Student: The target is the UPF0246 protein YaaA: MLILISPAKTLDYQSPLATTRYTQPELLDHSQQLIQQARQLSAPQISRLMGISDKLADLNATRFHDWQPHFTPDNARQAILAFKGDVYTGLQAETFNDADFDFAQQHLRMLSGLYGVLRPLDLMQPYRLEMGIRLENPRGKDLYQFWGDIITDKLNEALEAQGRSGGGESGLRGIF

The starting minibinder is: MSDDGILIIPPLDDEKEAEEVVEIAYSVDPELDIEVVYVGNGIFVVIHIKKNGKVLRELFKKFAEYEEKR

The two are predicted to dock like this:
């Protein structure tokens, strides 16, 4: 099975890491195109686009500027450890053993407006880019048009690797 | 997605597996808001966590045990 979880708006890049294990996000070429669009926005434009404070808009303008596609433990953090919020805090992934991370890496997926889909151990740089925002891009008017079938195809690949059929996953867009 | 935490279990092989997933979820919390959705040949289980990460941790452990036995 797969277990799909929403991202958190709150991030933690300060706490000690619970693991040295990591992987690379699989869709970074797509993420880089979104960063190229987001970098063209001023902080006031980000504030209006995302409905966030001027302080949060300044932070996210800096995050988009500092973003680079070459992730290491020095500049990125595993997605399951970086996302904070009541759901992720209660999961307590900092207490996982190797078998827990093995199961999570195979069966848990986090959806992201910037990264598309993340595995728990995928390194990510800090961001805010909610799937519902209307960021104009070369593929369309919003992130739904940008991602098209890409996220669905990745989820199908993960299910096929488990010996399962992908089935009618076009409906996943309407849920997100 | 909202901060309320929503789990989506995309597509299960059959209705027996969907029933087992629902039973596991209710064994963790009988008051969970659970929806079974049919899309094409796929069966999806939607579980509303409502910011209760403790439920997520228990579900994670139960689903790990379930998958090990398959």
């Amino acid at each position: 099975m797969l277990i799909l979880i929403s991202p958190a708006k709150t991030l933690d890049y300060q706490s000690p890491l619970a693991t040295t294990r990591y992987t690379q996000p699989e869709l970074l070429d797509h993420s880089q195109q979104l960063i190229q669009q987001a970098r063209q926005l001023s902080a006031p434009q980000i504030s209006r686009l995302m409905g966030i404070s001027d302080k949060l808009a300044d932070l996210n303008a800096t995050r988009f500027h500092d973003w680079q596609p070459h992730f290491t433990p020095d500049n990125a953090r595993q997605a399951i450890l970086a996302f904070k919020g009541d759901v992720y805090t209660g999961l307590q992934a900092e207490t996982f053993n190797d078998a827990d991370f093995d199961f999570a890496q195979q069966h848990l997926r986090m959806l992201s407006g910037l990264y598309g889909v993340l595995r728990p151990l995928d390194l990510m740089q800090p961001y805010r880019l909610e799937m519902g925002i209307r960021l104009e891009n070369p593929r369309g008017k919003d992130l739904y048009q940008f991602w098209g079938d890409i996220i669905t195809d990745k989820l199908n690949e993960a299910l096929e690797a488990q010996g399962r059929s992908g089935g009618g996953e076009s409906g996943l867009r309407g849920i997100f | 997605m909202s901060d309320d935490g929503i789990l989506i279990i995309p597509p299960l092989d059959d209705e027996k597996e969907a029933e087992e997933v629902v039973e596991i979820a209710y064994s963790v919390d009988p008051e969970l808001d659970i929806e079974v959705v049919y899309v094409g040949n796929g069966i999806f289980v939607v579980i509303h966590i409502k910011k209760n990460g403790k439920v997520l941790r228990e579900l994670f452990k139960k689903f790990a045990e379930y998958e090990e036995k398959r």

How does it sit?

Tutor: Its first strand pairs with a target strand, binder I8 bonding to target L4 through the backbone. Its second helix lays L56, F60 and F63 across a largely hydrophobic surface including target I3, L91 and F103. All structures and outcomes here are computed, not measured.

Student: What does the binder gain or lose from D4→P and L12→F?

Tutor: D4 grazes target V87, and L12 target M1 and R164. Predicted affinity falls. P4 settles against target V87, but binder D13 loses its salt bridge to target R164, a possible cost.

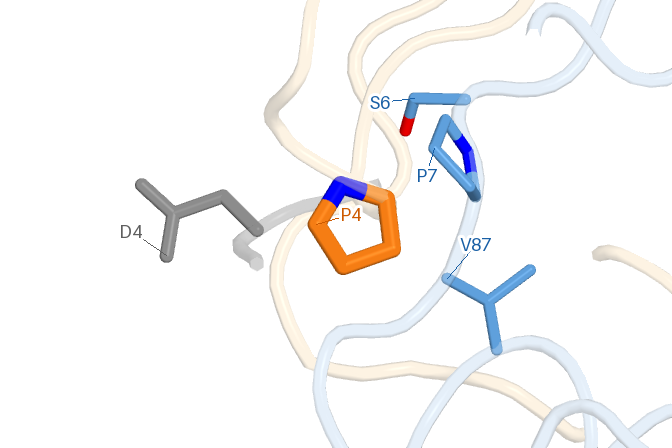
D4→P near target S6, P7 and V87, old binder overlaid on the new pose, with the old side chain gray, the new orange and the target blue. The close-ups each come from a single predicted structure, whose polar contacts are dashed; a bond that most other predictions lack is treated as absent in the text.

Student: And G42→D with R70→K?

Tutor: G42 has no lasting contact; R70 sits near the like-charged target R164. The pair is predicted to be neutral. D42 reaches target G167 and G168, while lysine preserves the likely repulsion. Binder D13's bridge disappears here too, so it seems dispensable.

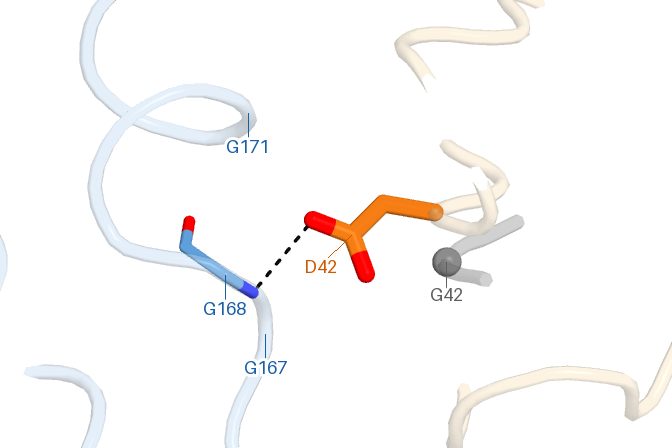
G42→D beside target G167, G168 and G171.

Student: Suppose G42→D comes with I24→L and A64→Q?

Tutor: Only A64 has a steady partner, target F103. Predicted affinity holds level. D42 repeats its contacts, L24 makes none, and Q64 keeps the same partner, apparently adding little.

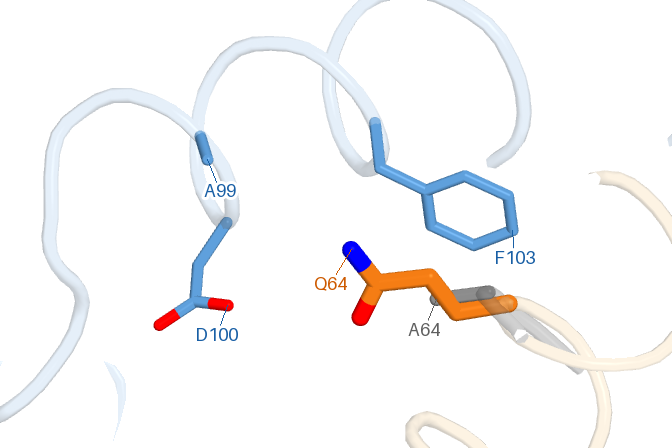
A64→Q beside target A99, D100 and F103.

Student: What about Y26→R alone?

Tutor: Y26, in the first helix, has no stable contact with the target. The modelled interaction gets weaker. Arginine has none either, and the contacts don't explain the loss.

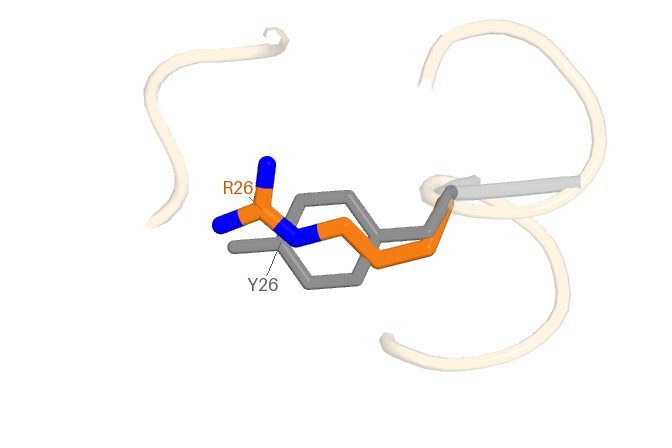
Y26→R, with no target residue close enough to draw.

Student: How about K54→E, F60→K and E67→K?

Tutor: K54 skims target G90. F60 nestles among target L91, F96 and F103, while E67 bonds to target M1's backbone and pairs with target R164. This mutant is predicted to be severely deleterious, and no reliable pose emerges. A charge in a hydrophobic pocket and a charge reversal beside arginine are both plausible causes.

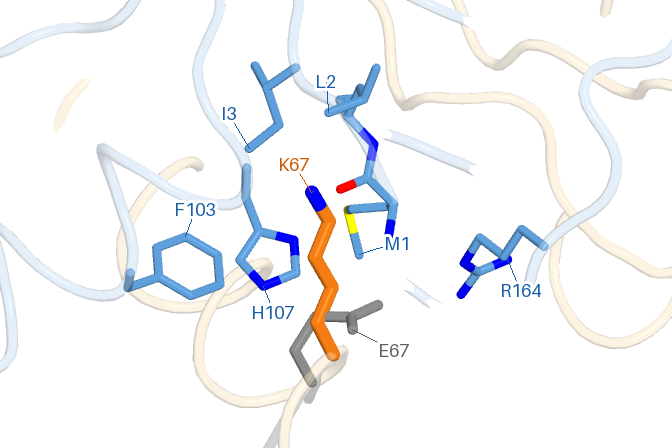
E67→K laid onto the earlier pose, near target M1, F103, H107 and R164.

Student: What of S2→L, D3→V and V39→A?

Tutor: In these loops, S2 brushes target S6, D3 rests on target K9, and V39 grazes target G171. The set is predicted to be harmless. L2 meets target L111 and A39 target G171, perhaps offsetting packing lost elsewhere.

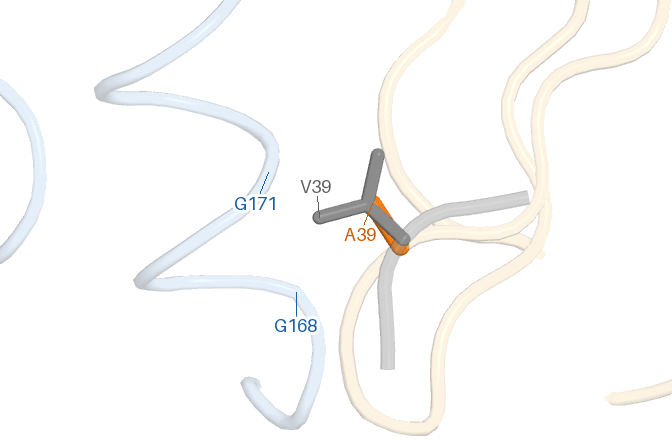
V39→A beside target G168 and G171.

Student: And D4→Q, G5→L and D13→E?

Tutor: D4 and G5 lightly touch target V87, G5 also target S6, and D13 bridges to target R164. Predicted affinity falls sharply. L5 meets target I3, E13 loses contact, and the strand pairing slips by two residues. Glycine's flexibility may help the strand align.

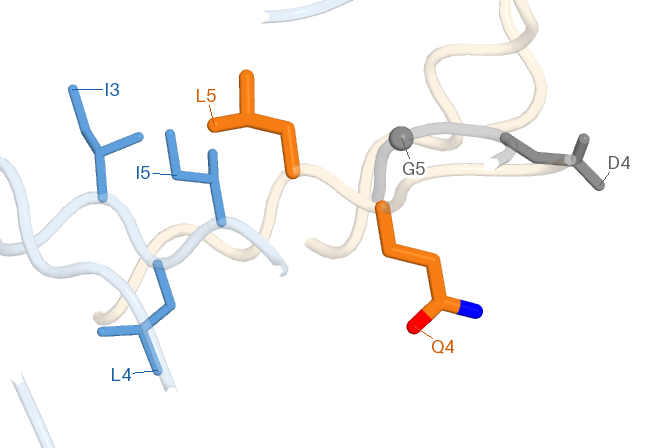
G5→L and D4→Q near target I3, L4 and I5, old binder overlaid on the new pose.

Student: What happens with K51→I and L56→F?

Tutor: K51 lies against target D86, and L56 against target I5, V87 and L91. The calculation disfavors the pair. I51 contacts target V87 and F56 adds target I3, but binder F60 loses target D100. The ring may crowd the helix, or the lysine may be missed beside an aspartate.

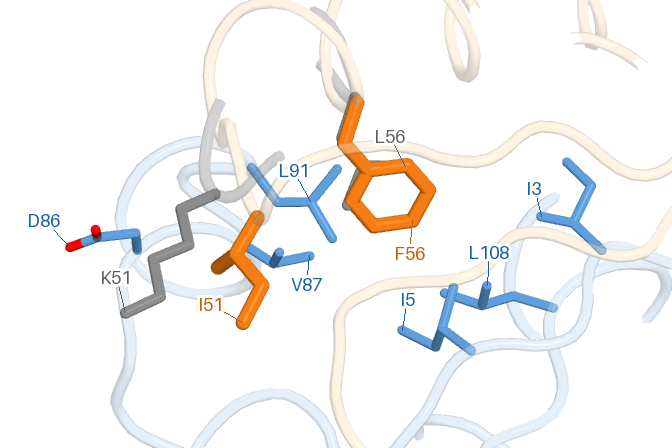
L56→F and K51→I among target I3, I5, D86, V87 and L91.

Student: What about A64→R alone?

Tutor: A64 rests on target F103. Predicted affinity rises, making this the best design so far. Arginine keeps that contact, reaches target A99 and forms a salt bridge with target D100. The earlier mutant with glutamine here was neutral, suggesting that charge matters more than length.

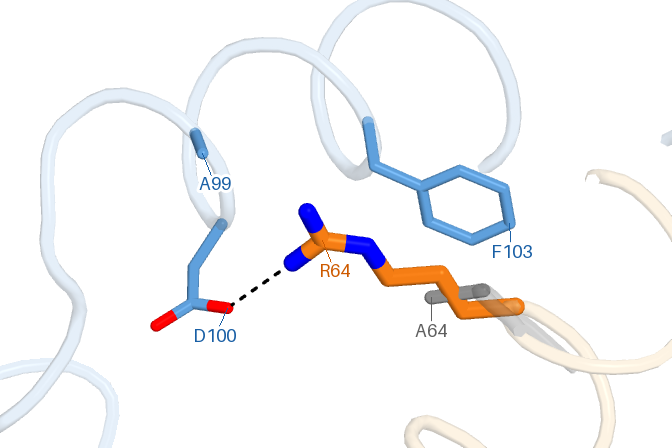
A64→R beside target A99, D100 and F103.

Student: Keeping R64, what do G5→L, F44→V and F60→G do?

Tutor: G5 skims target S6 and V87, F44 touches target I175, and F60 fills the pocket around target F96 and F103. The modelled interaction gets much weaker. V44 keeps its partner, but G60 hardly reaches the pocket, and the pose and strand pairing shift. Losing the ring probably hurts, though G5→L is again a suspect.

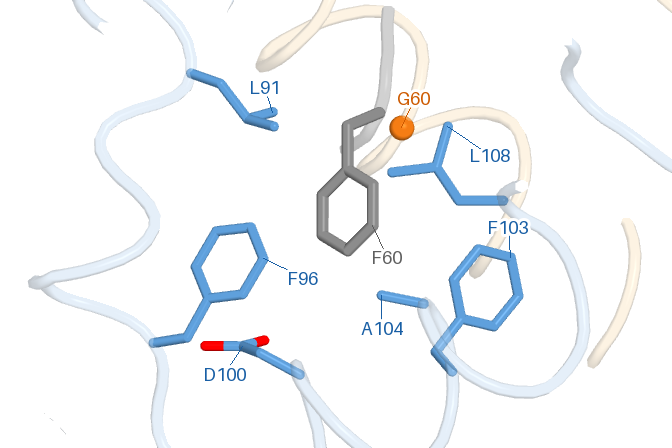
F60→G amid target L91, F96, F103 and L108.

Student: And I6→K?

Tutor: I6 hydrogen-bonds through its backbone to target S6. The substitution is predicted to be harmful. Those bonds survive, while binder K51 leaves target D86. The cause is unclear; lysine may favor a strand less than isoleucine does.

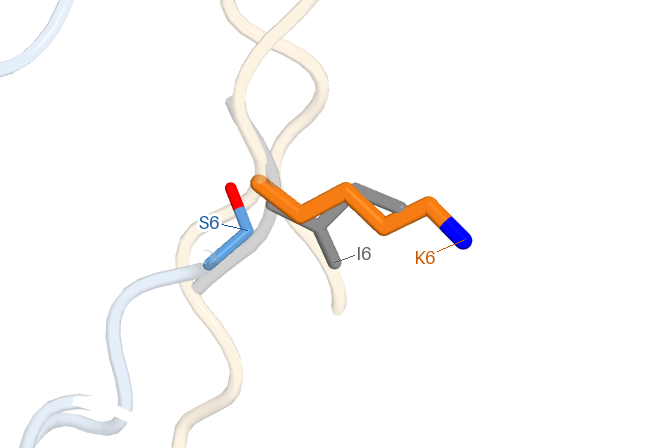
I6→K beside target S6.

Student: How do I8→Q and L12→V fare?

Tutor: I8 pairs with and leans on target L4; L12 grazes target R164. Predicted affinity falls steeply. Q8 retains both interactions, but V12 has no steady partner and binder I6 loses its bonds to target S6. Polar glutamine may suit this hydrophobic strand poorly, though its effect isn't isolated.

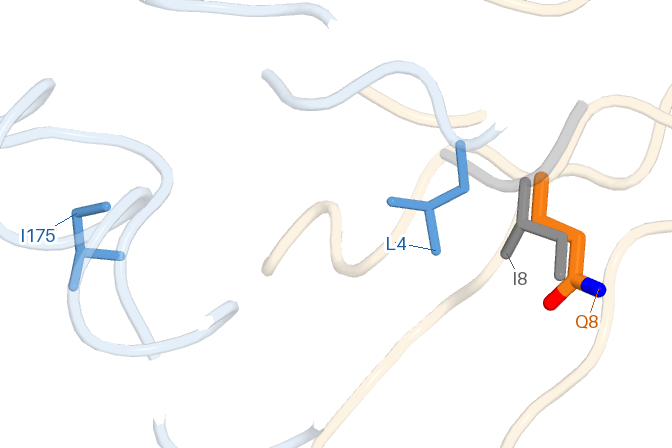
I8→Q beside target L4 and I175.

Student: What about V39→D with L56→M?

Tutor: V39 now touches target G174, and L56 target V87 and L91. The calculation favors this mutant, and both substitutions carry forward. D39 has no stable contact, while M56 adds target G90, and binder D3 and K51 gain backbone hydrogen bonds with target D86. Flexible methionine may fit more easily than phenylalanine, but either substitution could be responsible.

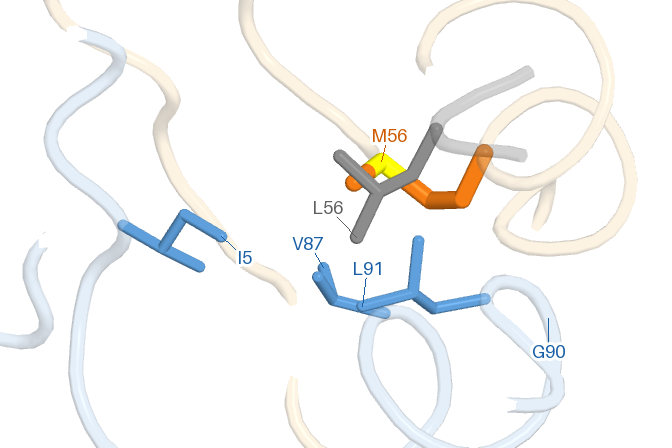
L56→M among target I5, V87, G90 and L91.

Student: And S2→L, I6→T and P11→V?

Tutor: S2 now sits against target D86, I6 bonds to target S6, and P11 touches target G171 and L172. The modelled interaction gets stronger, so all three join the best design so far. L2 contacts target S6 and L111, T6 keeps the backbone bonds, and V11 loses contact. Binder D3 and G5 also bond to target S6. Threonine, branched like isoleucine, plausibly suits the strand. Leucine's packing may help, although the earlier mutant containing it was neutral.

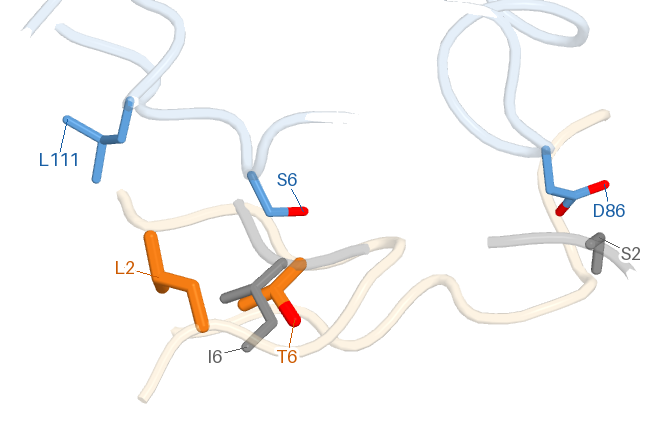
I6→T and S2→L near target S6, D86 and L111.

Student: What follows from L12→A and I49→M?

Tutor: L12 now lies on target G171 and L172, and I49 on target V87. Predicted affinity is essentially unchanged, so neither is kept. A12 only brushes target S165 and G167, and M49 retains its partner. New contacts elsewhere may compensate for the smaller side chain.

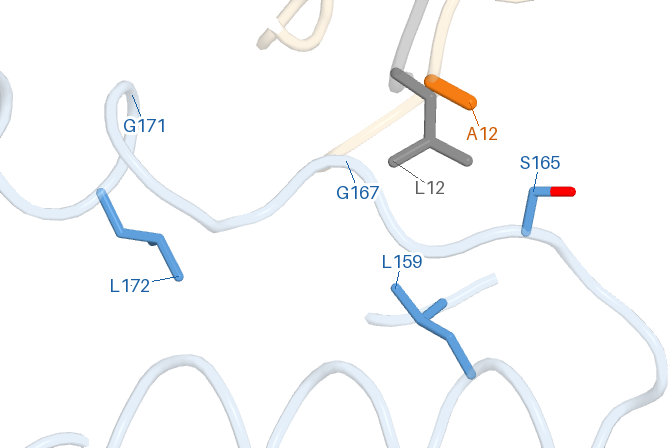
L12→A near target S165, G167, G171 and L172.

Student: And E19→K, I49→L and M56→A?

Tutor: E19 has no steady partner, I49 touches target V87, and M56 spans target V87, G90 and L91. This mutant is predicted to be neutral and is not carried forward. K19 stays off the interface, L49 keeps its contact, and A56 still reaches target V87 and L91, so methionine's length seems unnecessary.

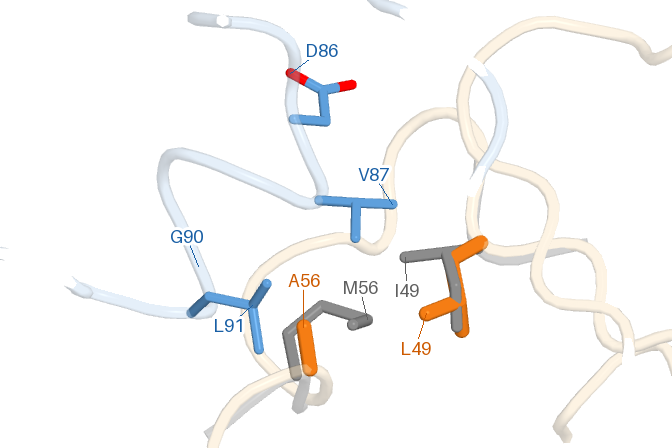
M56→A and I49→L near target D86, V87, G90 and L91.

Student: Which design comes out best overall?

Tutor: The one combining S2→L, I6→T, P11→V, V39→D, L56→M and A64→R. Its interface is confidently modelled, and its predicted affinity is far above the start's: MLDDGTLIIPVLDDEKEAEEVVEIAYSVDPELDIEVVYDGNGIFVVIHIKKNGKVMRELFKKFREYEEKR

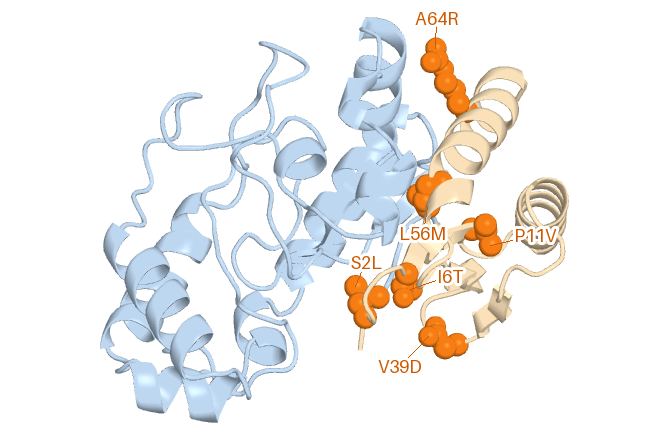
The final complex, target pale blue and binder pale orange, with side chains that differ from the start as orange spheres.

Student: So what does this target want from a binder?

Tutor: The predictions favor a strand paired with target L4 and S6, carrying hydrophobic I8 and branched threonine or isoleucine at binder position 6, preceded by glycine. On the binder's helix, they favor aromatic F60 in the hydrophobic pocket, acidic E67 by target M1, and positive R64 facing target D100, the only gain traced to a single substitution. Binder positions 49 and 56 accept several nonaromatic hydrophobic residues.

They argue against lysine at binder position 6 and arginine at 26. Less certainly, since these came in combinations, avoid leucine at 5, glutamine at 8, a ring at 56, removing the ring at 60, and reversing the charge at 67.